# Shaping a minibinder for a bacterial Aha1-like protein

The binder covers a surface made of the target's N-terminal loop, the strand that follows it and a neighbouring helix. The target is a bacterial Activator of Hsp90 ATPase homologue 1/2-like C-terminal domain-containing protein. All structures and binding effects here are computed, not measured, and may be mistaken.

Target sequence: MGNSRPELSPVVNTTMLIRRPPAEVFRAFTDPELTTKIWFTKSSGPVEPGAELRWTWEMYDLSITVRVKEFEQDRRFVIEWQNGPRPTTWEMRFTPYPDDTTKVDLTETGFGGDDPEAVVAWAMGSMGGFTEVLAAAKALLEHDIVLTLVADRHPDGIGGS

Starting binder, 67 residues: GEKRTFILKWYTADGVLQFNLTSDDENFIKLFEEFSKEFEEAIKDPNFDGEDFLKMIRELLEKVKAQ

Here is the predicted structure of the unmutated complex.
Amino acid sequence: MGNSRPELSPVVNTTMLIRRPPAEVFRAFTDPELTTKIWFTKSSGPVEPGAELRWTWEMYDLSITVRVKEFEQDRRFVIEWQNGPRPTTWEMRFTPYPDDTTKVDLTETGFGGDDPEAVVAWAMGSMGGFTEVLAAAKALLEHDIVLTLVADRHPDGIGGS
Amino acid sequence: GEKRTFILKWYTADGVLQFNLTSDDENFIKLFEEFSKEFEEAIKDPNFDGEDFLKMIRELLEKVKAQ
């Protein structure tokens, strides 16, 4: 167990083009009128500078506290949360793209722990989850379709009894 | 030795998973170059998955430790 052992620290990156202008796409991830159609089902407020928010997935009786660390209207925000054994930080960036389109880039850092297999599984699960939420946002914004993706992703629940 | 970070990227259908491998082992550079070539070949297989990746990483880390 020496200090000389290599340490595994994954970084998640995922990208989606959403064919709407940056302000519309940014709002889908900051305004509870929209975020609750694509992701968590309840929020204590909008994503805004310095906010500490409670996000709830009512179908799973699951709530987490998240902290908005950085915020640039219609361009990016940074959130700290804990969706595993330690806090992680993620950034969502909204870059204008031709034809009234937005390139959404997401980066999550801070993964780590004593069990490399668990750390890898955690990072891959988070990447998959963000990709699903980005797809749900694309469906909502481009086609006015609510996918009910989060409720349908775990039909037998996220935990056992 | 001085700690250094080496970067490994895996481009998947869901996105890019970047692994930072931090080591103060001078021999790591040589082993990483060999690993890199093996990794580039392995990811051409569409069935290459997270278990395969973790196995390759464990083997690299064991080689680094054994030096």

The binder's second strand pairs with the target's strand, while its second helix meets target Pro6, Pro116 and Glu117. Each variant makes one swap in the parent sequence, the best design so far, and only improvements are carried forward.

## The paired strands and adjoining loop

Problem: Does tryptophan in place of Gln18 help or hurt?

Solution: Neither, by prediction. This second-strand position keeps its backbone hydrogen bond with target Val11. The indole ring also rests against that valine, to no evident benefit, so Gln18 stays.

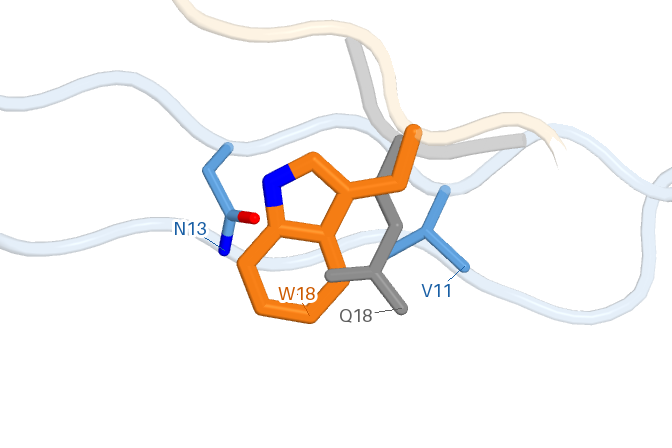
Tryptophan (orange) in place of Gln18 (gray), with target Val11 and Asn13 (blue). Only one of the repeated predictions is pictured each time, with dashes for its possible hydrogen bonds; some don't hold up in repeat predictions, and the text doesn't count them.

Problem: Is the variant with leucine in place of Asp14 a stronger binder than the parent sequence?

Solution: No, it is modelled as equivalent. Either loop residue touches target Met127 and bonds through its backbone to target Thr14 and Thr131. Leucine's added packing against Thr131 seems to matter little.

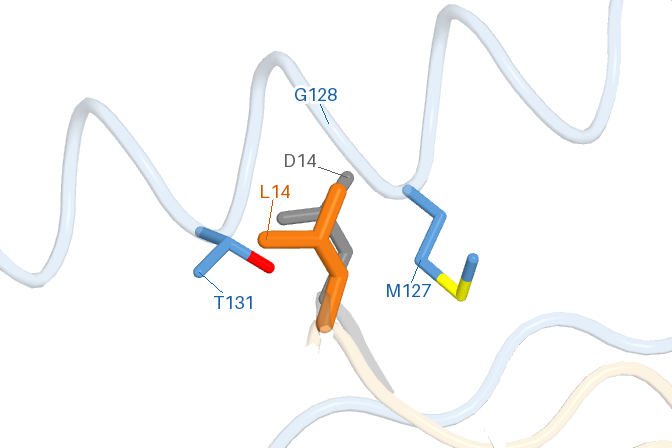
Leucine in place of Asp14, with target Met127, Gly128 and Thr131.

Problem: With serine in place of Gln18, is binding lost?

Solution: No, predicted binding is preserved. The backbone bond to target Val11 survives, suggesting that strand pairing does not need glutamine's length.

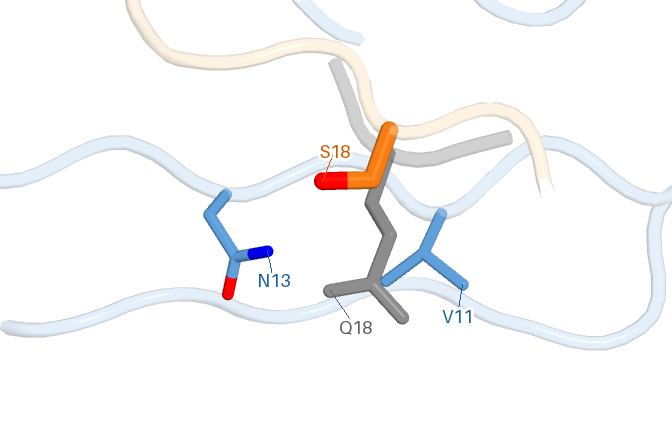
Serine in place of Gln18, with target Val11 and Asn13.

Problem: With leucine in place of Gln18, the binder no longer binds as well as the parent sequence. True or false?

Solution: True, it is predicted to bind less well. The parent pairs with target Val11 here, but the variant cannot be placed reliably, so no contacts explain the decline.

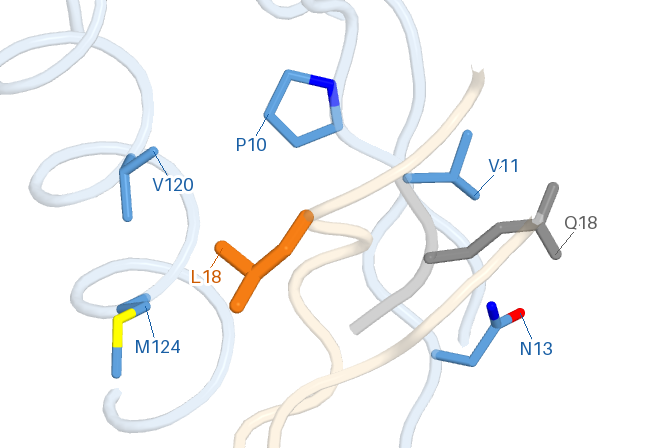
Leucine in place of Gln18, laid onto the parent's pose, with target Pro10, Val11 and Asn13.

Problem: Does glutamine in place of Ser23 compromise binding?

Solution: No, it matches the parent in the model. At this end of the second strand, serine only grazes target Ser4 and Pro6, and glutamine brushes these and Arg5. Binder Val64 gains contact with Pro6, without apparent advantage.

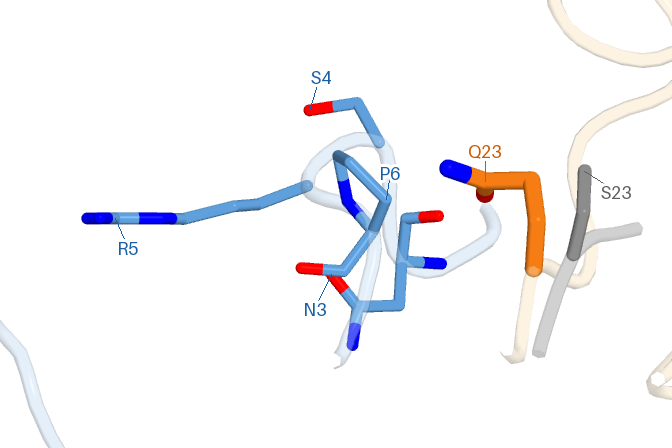
Glutamine in place of Ser23, with target Asn3, Ser4, Arg5 and Pro6.

Problem: Does isoleucine in place of Gln18 help or hurt?

Solution: It hurts predicted binding. The parent's pairing with target Val11 gives way to an uncertain pose. Isoleucine usually suits strands, and the larger tryptophan is tolerated, so neither strand preference nor size alone explains this.

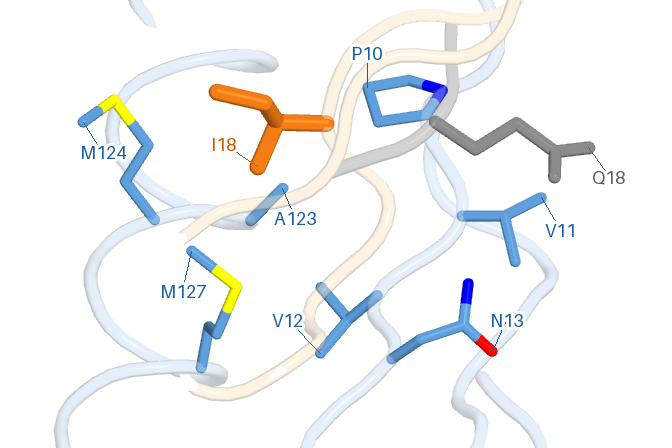
Isoleucine in place of Gln18, laid onto the parent's pose, with target Val11, Val12, Asn13 and Met124.

## Around the target's N-terminal loop

Problem: Is the variant with aspartate in place of Lys65 a stronger binder than the parent sequence?

Solution: Yes, it is predicted to be far stronger. Lysine, near the end of the second helix, has no stable partner, whereas aspartate forms a salt bridge with target Arg5. Reversing the charge probably helps secure the loop, as binder Leu61 also gains contact with target Arg5 and binder Ser23 with target Pro6. Farther away, binder Leu17 reaches target Ala123. Asp65 joins the parent sequence.

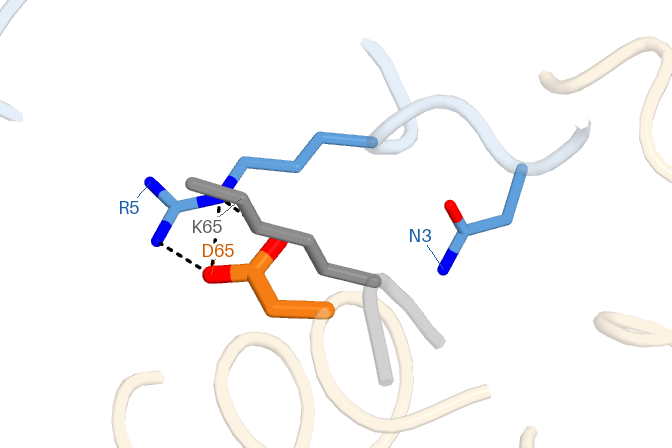
Aspartate in place of Lys65, with the old binder laid onto the new pose beside target Asn3 and Arg5.

Problem: With leucine in place of Phe32, is binding lost?

Solution: No, computed binding is preserved. Phenylalanine in the first helix makes no lasting target contact, while leucine meets target Pro6. Losses may offset this: binder Trp10, Phe19 and Leu21 let go of target Met124, Leu8 and Pro6, respectively.

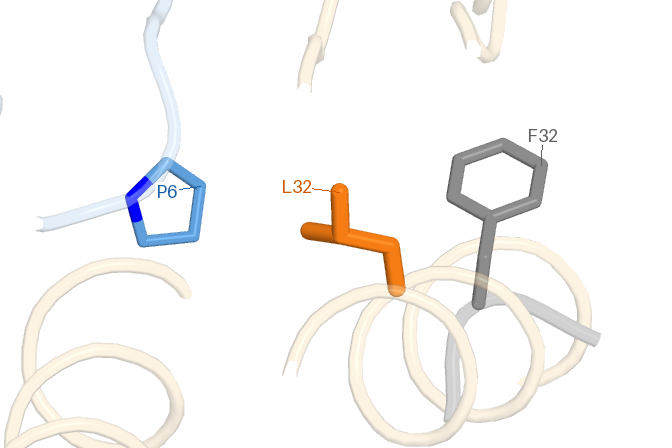
Leucine in place of Phe32, with target Pro6.

Problem: With threonine in place of Val64, the binder no longer binds as well as the parent sequence. True or false?

Solution: True, it is expected to bind far less well. Valine in the second helix lies against target Ser4 and Arg5, while the variant finds no dependable pose. The two side chains have similar shapes, so exchanging a methyl for a hydroxyl may spoil nonpolar packing.

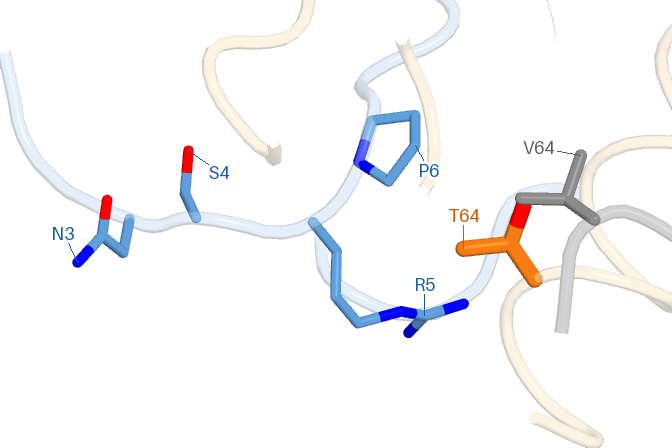
Threonine in place of Val64, with target Asn3, Ser4, Arg5 and Pro6.

## The nonpolar face of the interface

Problem: Does leucine in place of Phe19 compromise binding?

Solution: No, it is a large predicted improvement. This second-strand position keeps target Leu8 and Pro10 but gives up Val120. Binder Asn20 gains a hydrogen bond to the backbone of target Ser9, and binder Asp14 and Leu54 reach target Gly128 and Met124, respectively. Meanwhile, binder Trp10 loses target Met124, and binder Leu17 loses target Ala123 and Met127. The smaller side chain may let the surfaces settle together more comfortably. Leu19 is carried forward.

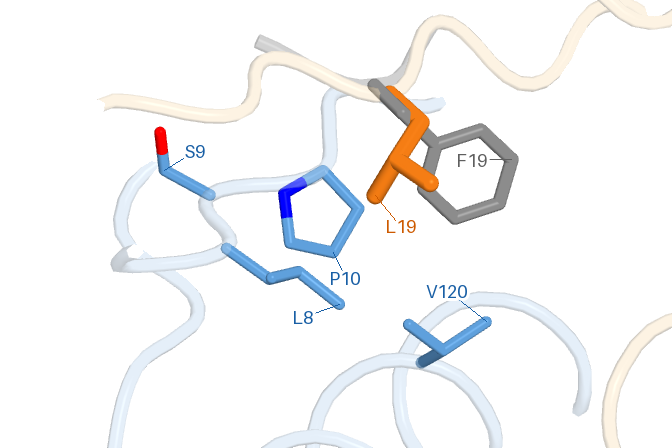
Leucine in place of Phe19, with target Leu8, Ser9, Pro10 and Val120.

Problem: In this new parent, does leucine in place of Phe32 help or hurt?

Solution: Neither, in the model. Leucine again takes over target Pro6 from binder Leu21. Binder Phe28 and Ile57 gain target Ser4 and Glu117, respectively, but binder Asn20 loses its new bond and binder Asp14 its packing against target Thr131. These changes seem to cancel.

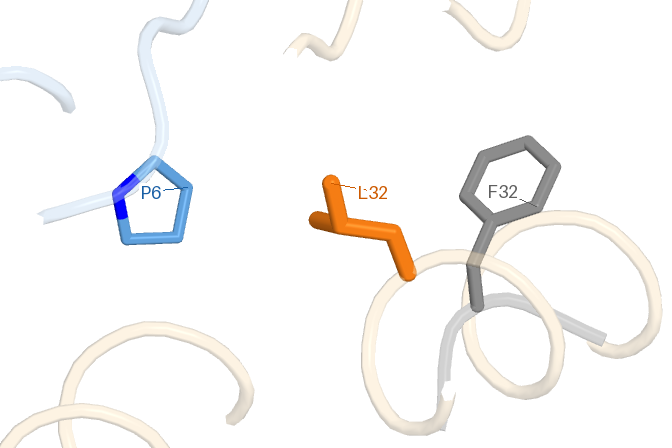
Leucine in place of Phe32, beside target Pro6.

## The end of the binder's second helix

Problem: Is the variant with methionine in place of Asp65 a stronger binder than the parent sequence?

Solution: No, it is predicted to be weaker. Methionine forfeits the salt bridge with target Arg5 and only skims Asn3, while binder Val64 also loses Arg5. This suggests that the negative charge itself is useful, beyond the removal of lysine.

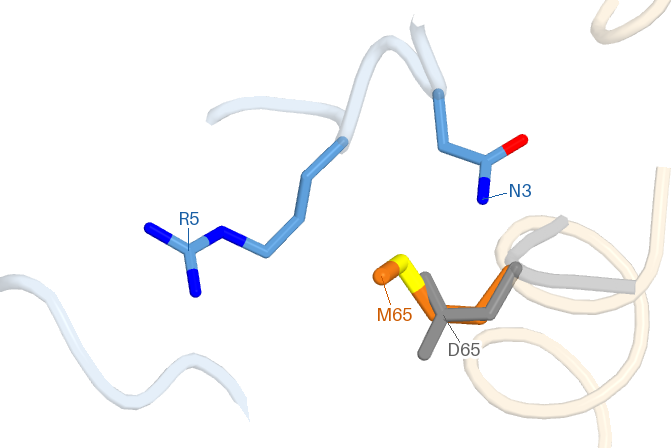
Methionine in place of Asp65, with target Asn3 and Arg5.

Problem: With tyrosine in place of Leu61, is binding lost?

Solution: No, predicted binding improves. Tyrosine retains leucine's packing against target Arg5, Pro6 and Pro116 and adds a hydrogen bond to the backbone of Pro6. Binder Ile57 also reaches Pro116. A ring tipped with a hydroxyl plausibly suits this mix of proline surfaces and exposed backbone. Tyr61 is kept.

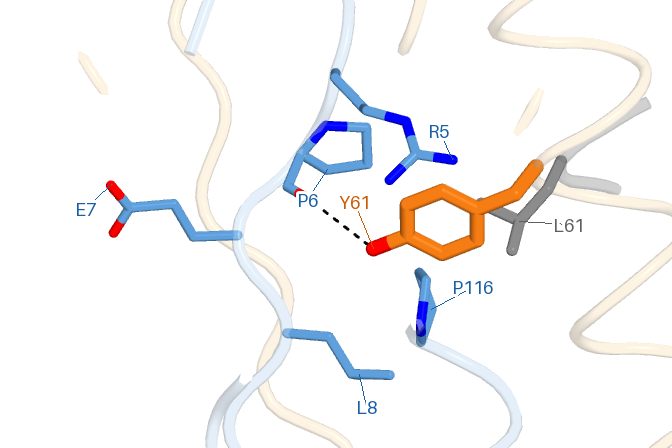
Tyrosine in place of Leu61, with target Arg5, Pro6, Glu7, Leu8 and Pro116.

## The two ends of the strand pairing

Problem: With asparagine in place of Asp14, the binder no longer binds as well as the parent sequence. True or false?

Solution: False, it is expected to bind about as well. The backbone bonds to target Thr14 and Thr131 persist, as does packing against Met127, Gly128 and Thr131, so the charge appears dispensable. A new hydrogen bond from binder Asp25 to target Ser4 brings no evident gain.

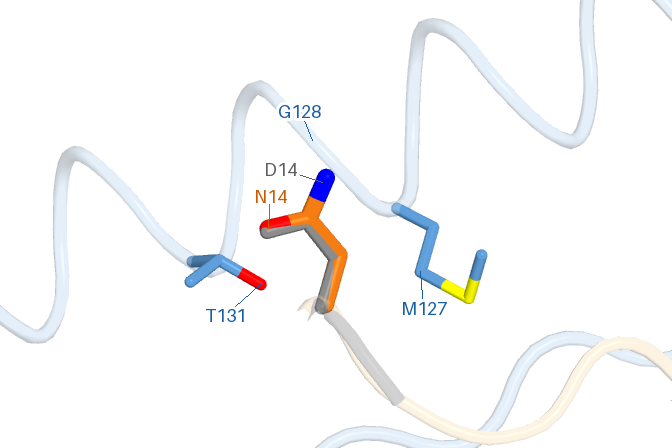
Asparagine in place of Asp14, with target Met127, Gly128 and Thr131.

Problem: Does arginine in place of Thr22 compromise binding?

Solution: No, its computed binding matches the parent's. Both residues pair backbone to backbone with target Glu7, and arginine forms no salt bridge with it despite the opposite charge.

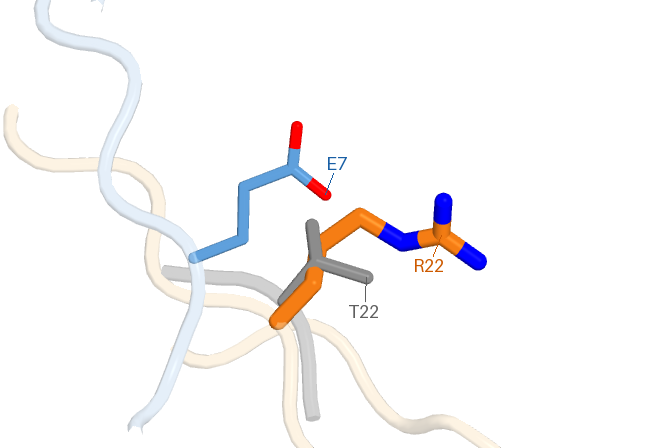
Arginine in place of Thr22, with target Glu7.

## Along the binder's second helix

Problem: Does glutamate in place of Val64 help or hurt?

Solution: It hurts, according to the prediction. Valine nestles against target Arg5 and Pro6, whereas glutamate hardly reaches them, and binder Leu19 loses target Leu8. As with threonine, a polar group seems a poor substitute for nonpolar packing, even beside an arginine.

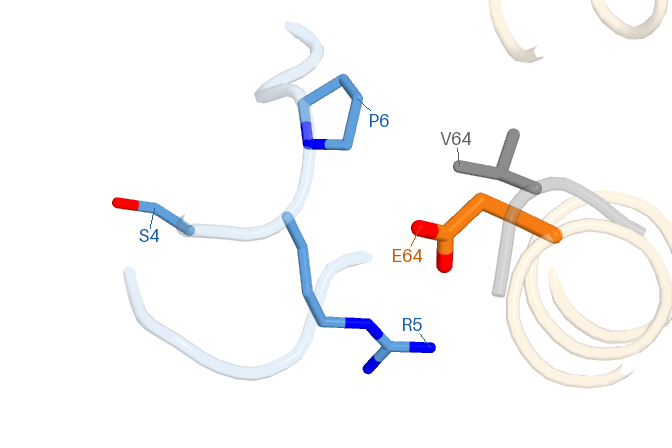
Glutamate in place of Val64, with target Ser4, Arg5 and Pro6.

Problem: Is the variant with isoleucine in place of Leu54 a stronger binder than the parent sequence?

Solution: No, the two are modelled as equivalent. Both isomers cover target Glu117, Val120, Ala121 and Met124, so this patch apparently accepts either shape. Binder Leu17 gains target Val12, while binder Leu19 loses target Pro10. Leu54 stays.

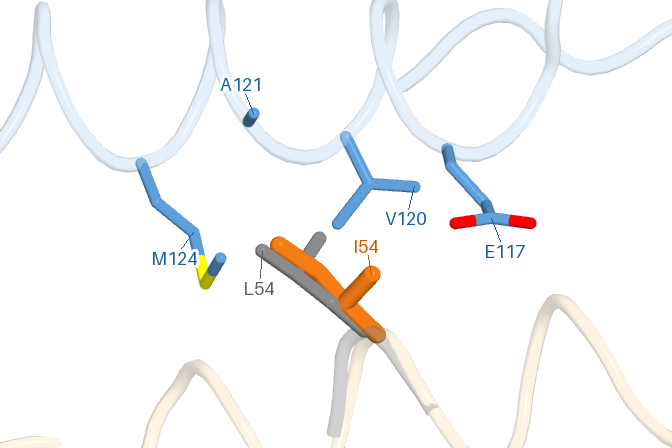
Isoleucine in place of Leu54, with target Glu117, Val120, Ala121 and Met124.

## The whole interface

The best design carries leucine in place of Phe19, tyrosine in place of Leu61 and aspartate in place of Lys65. It is predicted to bind far better than the start, with a confidently modelled interface.

Final sequence: GEKRTFILKWYTADGVLQLNLTSDDENFIKLFEEFSKEFEEAIKDPNFDGEDFLKMIRELYEKVDAQ

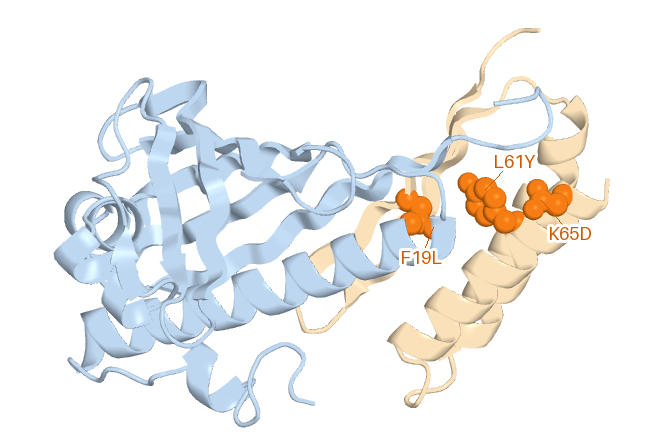
The final complex, with the target pale blue, the binder pale orange and side chains that differ from the start as orange spheres.

The predictions favor a binder whose positions 16, 18, 20 and 22 pair through their backbones with the target's strand. Beside them, nonpolar side chains at binder positions 17, 54 and 57 cover the target's helix, and leucine is preferred to phenylalanine at 19, against target Leu8 and Pro10. Binder positions 14, 22, 23, 32 and 54 tolerate the swaps tried, without gain.

Around target Arg5 and Pro6, the predictions favor three complementary binder side chains: tyrosine at 61 for packing and a hydrogen bond, a compact nonpolar valine at 64, and a negatively charged aspartate at 65. They argue against threonine or glutamate at 64, lysine or methionine at 65, and leucine or isoleucine at 18.